Side-chain changes in a minibinder against an enterobacterial lysozyme

The target, a lysozyme from Enterobacteriaceae: MPHISSRFSSACIAFIKQWQGLSLEKYRDRQGNWVIGYGHMLTPDETLTFITPDQAEAFLLDDLNSCDMLLQNCLPELNDRFQRETLIALMFSIGHQRFYH

The starting binder, 92 residues long: MSRAERARRRRSPAELTLTRVLLLILVGDDAGARRLVRRSPFRDEHEARVEELLARARGRDVEERYDVLVETYGEDELNDMVAGLMDAFRRR

The site on the target is mostly helical. Its helices supply the hydrophobic Leu70, Cys74, Leu87, Leu90, Met91 and Ile94, the aromatic Phe99 and Tyr100, the polar Asn73, Gln83 and Thr86, and the positively charged Arg98. Loops add Leu75, Glu77, Leu78 and His101. All structures here are computer models, and every effect on binding is predicted from them rather than measured. Each round makes a change to the incumbent, the best design so far, and is judged against it. At the outset, the binder cannot be placed on the target with confidence.

Round 1 changes Glu5 to Lys in the binder's first helix, where the glutamate has no dependable contacts. Predicted affinity stays about the same, and the change is dropped. The binding position remains uncertain, so reversing this charge says little about the interface.

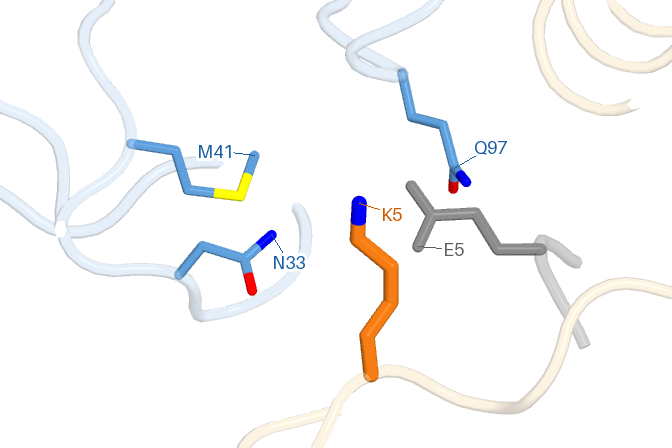
Glu5 to Lys near target Asn33, Met41 and Gln97, with the old binder overlaid on the new pose, the old side chain gray, the new one orange and target residues blue. Each close-up shows one of several predicted models, with close polar atoms joined by dashes; only those that persist from model to model count as bonds in the text.

Round 2 changes Leu23 to Arg in the binder's second helix. The leucine has no known partner at this stage. The variant comes out behind in the prediction and is discarded. It still has no reliable pose, though one possibility is that the position needs a hydrocarbon side chain and tolerates charge poorly.

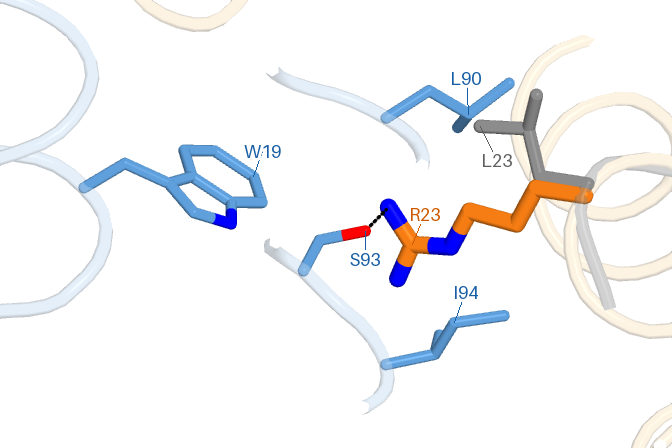
Leu23 to Arg, with the old binder overlaid on the new pose beside target Trp19, Leu90, Ser93 and Ile94.

Round 3 changes Arg20 to Ile, about a turn away on the same helix and likewise without established contacts. Predicted affinity falls, so arginine stays. Isoleucine gives up both length and hydrogen-bond donors, but with the placement unresolved, neither loss can be blamed.

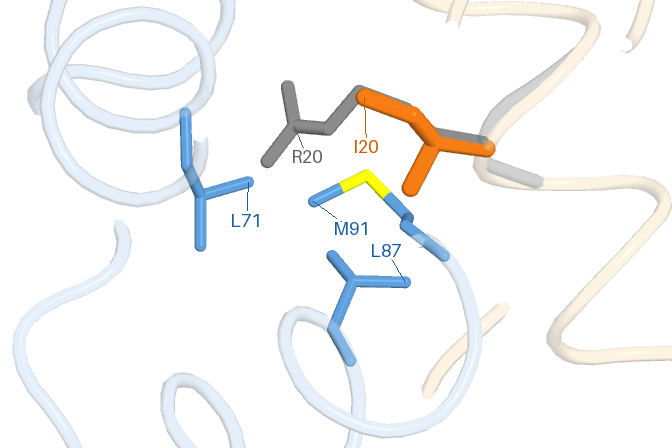
Arg20 to Ile, with the old binder overlaid on the new pose beside target Leu71, Leu87 and Met91.

In round 4, Gly28 to Arg adds a long side chain to a binder loop that has no defined contact with the target. The calculation has no real preference, and glycine is retained. The arginine only grazes target Gln83, probably too lightly to matter.

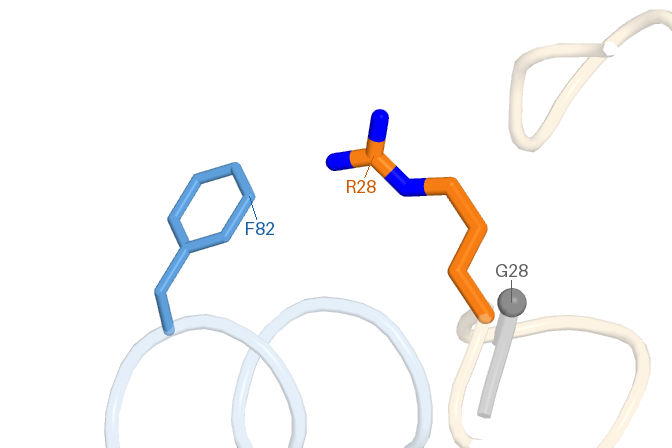
Gly28 to Arg, shown with target Phe82.

Round 5 changes Ala83 to Gly in the binder's sixth helix, where the alanine cannot yet be assigned a partner. The two designs come out about level in the prediction, and alanine remains. Removing the methyl group leaves the pose as uncertain as before.

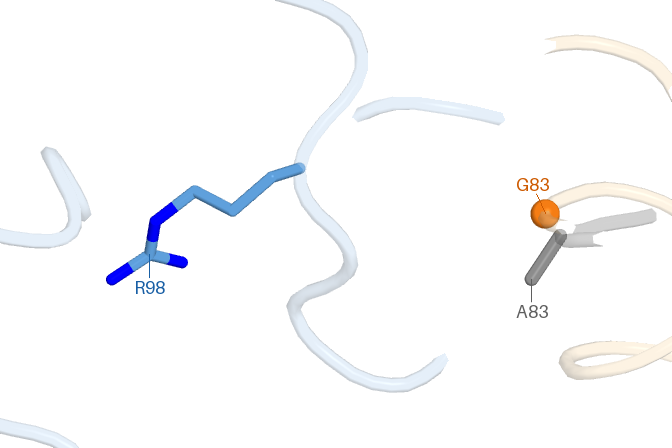
Ala83 to Gly, shown with target Arg98.

Round 6 changes the binder's Leu23, still without defined contacts, to Trp. This is disfavored by the calculation and set aside. No dependable pose appears. Tryptophan is largely hydrophobic, so its result suggests that size or shape matters here as well.

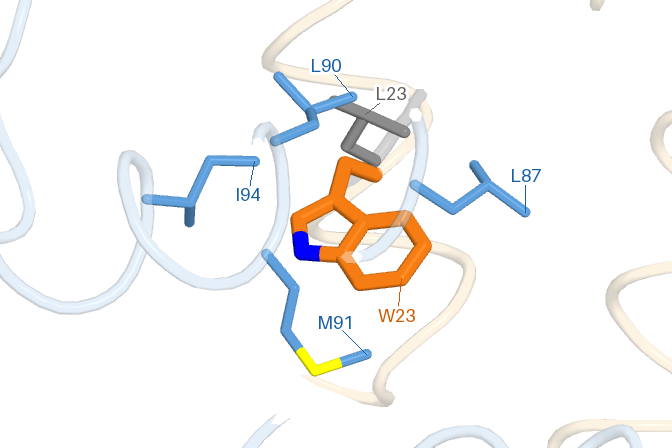
Leu23 to Trp, with the old binder overlaid on the new pose beside target Leu87, Leu90, Met91 and Ile94.

Round 7 changes the same Leu23 to its isomer, Ile. The variant is inferior by the score, and leucine stays. The binder again lacks a reliable placement, so contacts offer no explanation. Isoleucine branches closer to the backbone, and the position may be sensitive to that difference in shape.

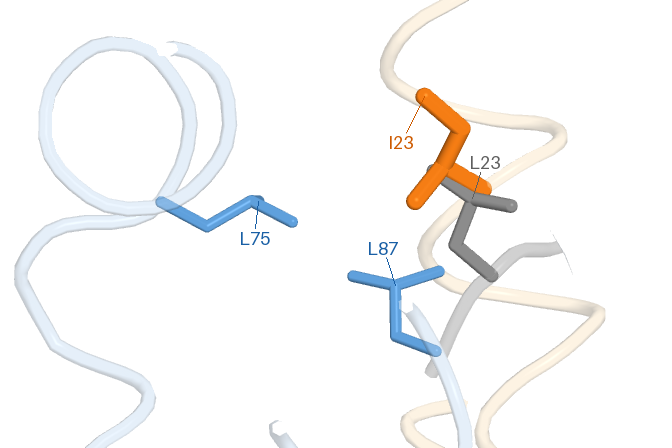
Leu23 to Ile, shown with target Leu75 and Leu87.

Round 8 changes the binder's Ala83, which has no established partner, to Val. Predicted affinity rises sharply, and this design becomes the incumbent. The valine itself makes no consistent contact with the target, so direct packing does not explain the gain. Its modest extra bulk may help the sixth helix settle into a position that alanine and glycine do not support.

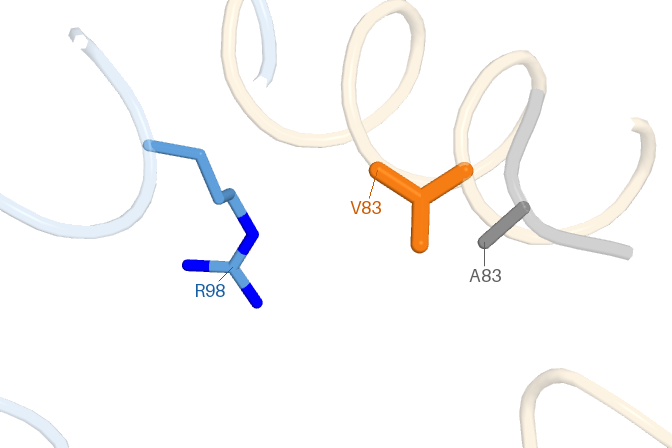
Ala83 to Val, shown with target Arg98.

Round 9 changes Phe89 to Tyr, farther along the sixth helix. In the incumbent, the phenylalanine lies against target Asn73 and Cys74. The change is predicted to stabilize the complex and is carried forward. Tyrosine rests on the same residues, leaving the cause unclear. A hydroxyl group may suit a ring that sits beside a polar asparagine.

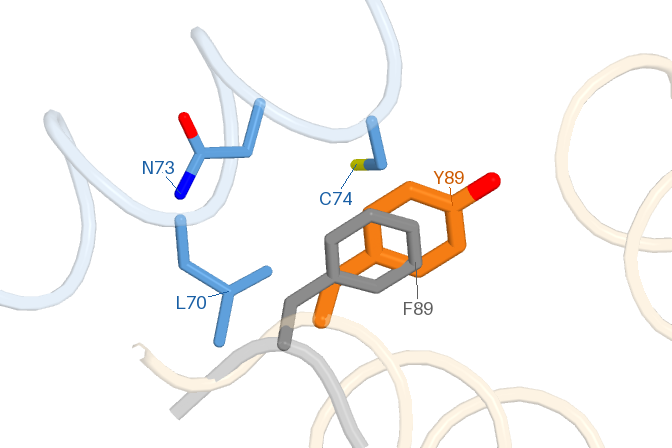
Phe89 to Tyr, shown with target Leu70, Asn73 and Cys74.

Round 10 changes Asp87 to Gln on the same binder helix, where the aspartate has no persistent partner on the target. The variant comes out ahead in the prediction and takes over as incumbent. Gln87 hydrogen-bonds to the backbone of target Arg98 and packs against Phe99. Elsewhere, binder Asp80 gains a salt bridge to Arg98, while binder Val62 and Met86 meet target Thr86 and Cys74, respectively. Binder Asp29 leaves target Leu78, and binder Arg35 loses its salt bridge to Glu77. The longer, neutral side chain can donate a hydrogen bond, which probably helps seat this helix.

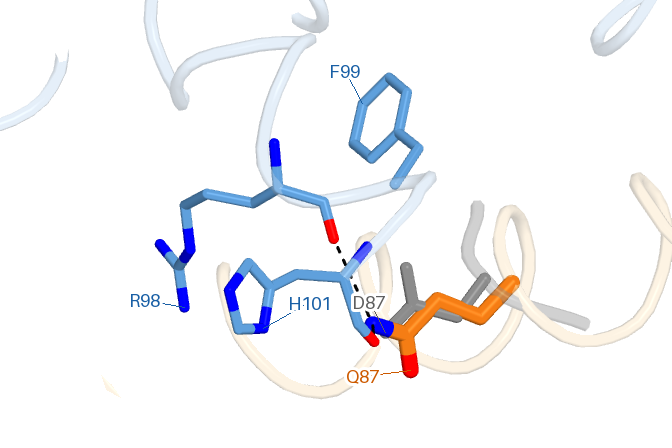
Asp87 to Gln, shown with target Arg98, Phe99 and His101.

Round 11 changes the binder's Val83 to Phe. By now the valine packs against target Arg98 and Phe99. Predicted affinity falls steeply, and valine is kept. The binder shifts, and the phenylalanine finds no stable contact. Binder Asp80 and Gln87 both lose their bonds to Arg98, and Met86 leaves target Cys74. Binder Leu26 and Val62 now touch target Leu90, and the Arg35 bridge to Glu77 returns, without making up the loss. The ring is probably too large for a space that valine fits and smaller residues underfill.

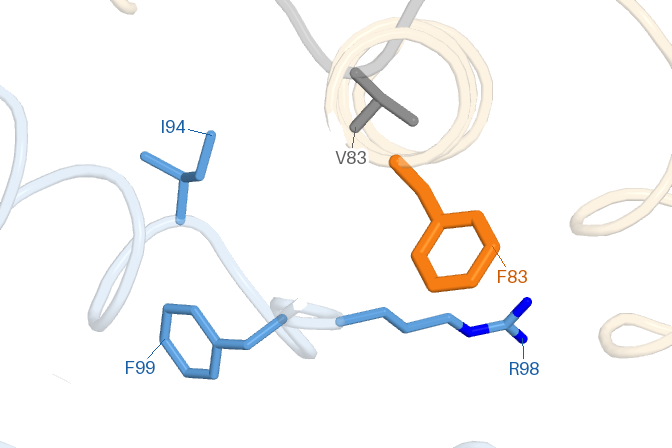
Val83 to Phe, shown with target Ile94, Arg98 and Phe99.

Round 12 changes the binder's Gln87 to Glu, replacing the amide that bonds to the backbone of target Arg98 and lies on Phe99. The calculation disfavors the change, so glutamine stays. Glu87 holds no steady contact. Binder Asp80 and Val83 lose Arg98, and Val62 loses target Thr86, although Arg35 pairs with target Glu77 and Tyr89 reaches target Leu70. Glutamate has glutamine's length, but like aspartate it is charged and cannot donate a hydrogen bond. The position therefore seems to need the amide, despite the positive arginine nearby.

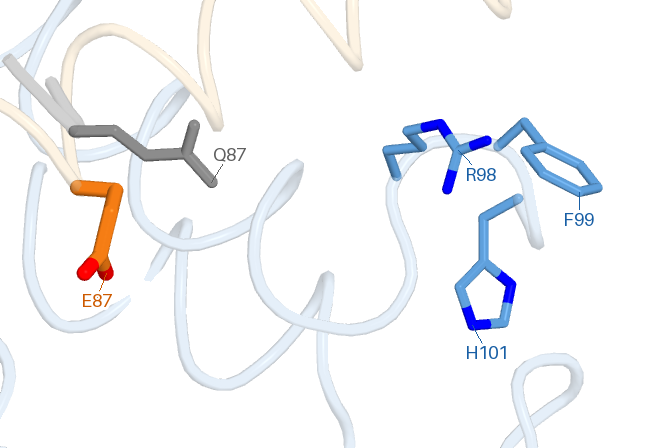
Gln87 to Glu, shown with target Arg98, Phe99 and His101.

Round 13 changes the binder's Leu23 to Glu. In the incumbent, this leucine nestles against target Leu75 and Leu87. The change is predicted to destabilize the complex severely and is rejected. The binder no longer has a trustworthy pose. Burying a carboxylate between leucines would cost it its water without supplying a partner. Together with the results for Arg, Trp and Ile, this suggests a nonpolar spot that is selective about shape.

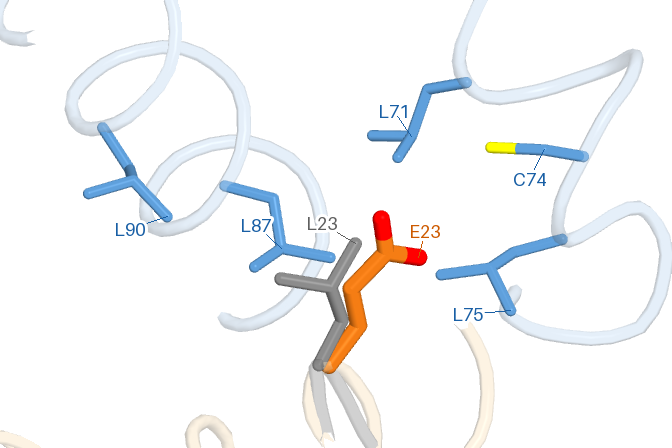
Leu23 to Glu, with the variant overlaid on the earlier design's pose beside target Leu71, Cys74, Leu75, Leu87 and Leu90.

Round 14 changes Leu85 to Glu in the binder's sixth helix, where the leucine rests on target Cys74. The variant is far inferior by the score, and leucine remains. Confidence in the placement is lost here too. A charge probably suits the nonpolar surface around Cys74 poorly, though the leucine may also support the binder's own fold.

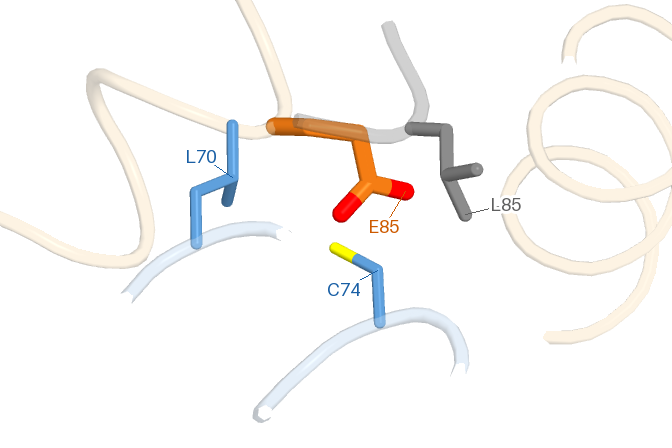
Leu85 to Glu, shown with target Leu70 and Cys74.

Round 15 changes the binder's Asn79, which touches target Ile94 from the sixth helix, to Met. Predicted affinity falls, and asparagine is retained. Methionine keeps the Ile94 contact and extends to target Gln97, while binder Asp29 regains Leu78 and Arg35 regains Glu77. However, binder Val62, Val83 and Met86 lose target Thr86, Phe99 and Cys74, respectively. The longer side chain may nudge the binder away from packing that is worth more than the new contacts.

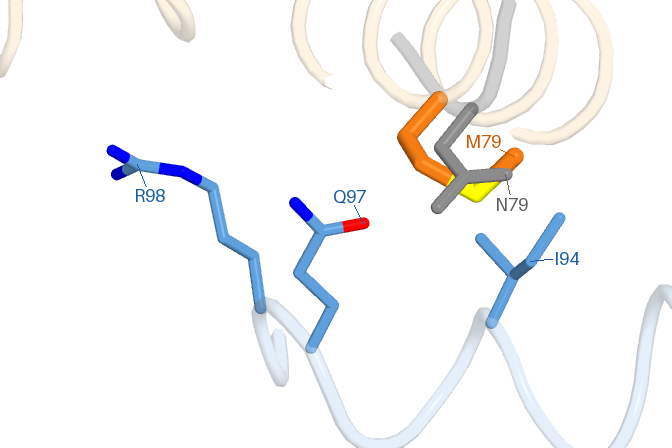
Asn79 to Met, shown with target Ile94, Gln97 and Arg98.

Round 16 changes Val27 to Ala in the binder's second helix. The valine packs against target Gln83, Thr86 and Leu87, and its backbone hydrogen-bonds to Gln83. Predicted affinity is essentially unchanged, so the incumbent stands. Alanine loses Thr86 but keeps the other contacts, including the hydrogen bond. Binder Leu26 now meets target Leu87 and Leu90, and Asp29 meets Leu78, which may offset the smaller side chain.

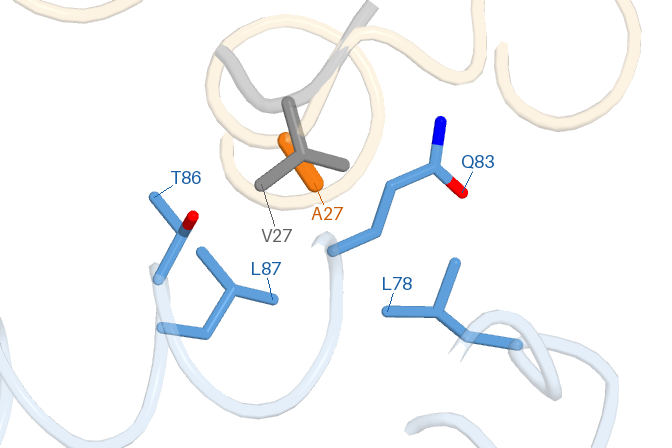
Val27 to Ala, shown with target Leu78, Gln83, Thr86 and Leu87.

The best design overall is the one from round 10, carrying Ala83 to Val, Phe89 to Tyr and Asp87 to Gln. It comes out far ahead of the start in the prediction, and its interface is modelled with confidence.

Its sequence: MSRAERARRRRSPAELTLTRVLLLILVGDDAGARRLVRRSPFRDEHEARVEELLARARGRDVEERYDVLVETYGEDELNDMVVGLMQAYRRR

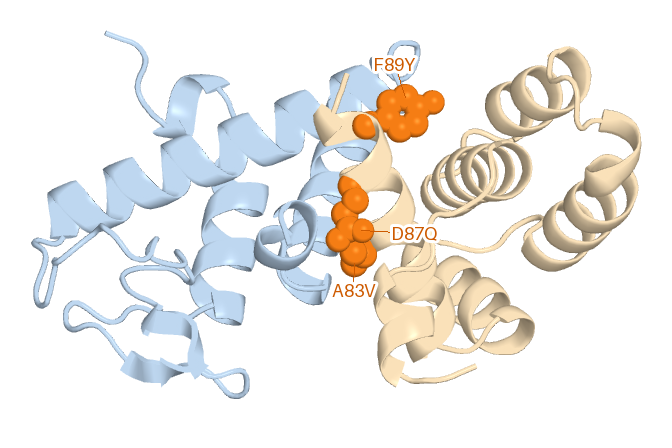
The whole final complex, with the target pale blue, the binder pale orange and the side chains that differ from the start as orange spheres.

The predictions favor a binder that covers this target's hydrophobic patch with two helices and bonds to the polar groups around it. On the second helix, leucine is preferred at position 23, against target Leu75 and Leu87, with Leu24 also on Leu75. Arg20, preferred over isoleucine, hydrogen-bonds to the backbone of target Cys74. Position 27 accepts valine or alanine, as either keeps the backbone bond to target Gln83.

On the sixth helix, the calculation favors a compact valine at 83 against target Arg98 and Phe99, a neutral glutamine at 87 for the Arg98 backbone, leucine at 85 on Cys74, and tyrosine at 89 beside Asn73 and Cys74. Asparagine is preferred to methionine at 79. Other modelled contacts go untested by direct changes: binder Met86 sits among target Leu70, Cys74, Met91 and Phe99, Val82 lies on Ile94, and Arg90 bonds to the Phe99 backbone and rests on Tyr100. Binder Asp80 and Arg39 form salt bridges with target Arg98 and Glu77, respectively.

The predictions argue against charge or altered shape at binder position 23, an acid at 85 or 87, and a bulky ring at 83. They also give little reward for peripheral contacts, such as the bridge from binder Arg35 to target Glu77, when these come at the expense of the sixth helix's fit against Cys74, Arg98 and Phe99.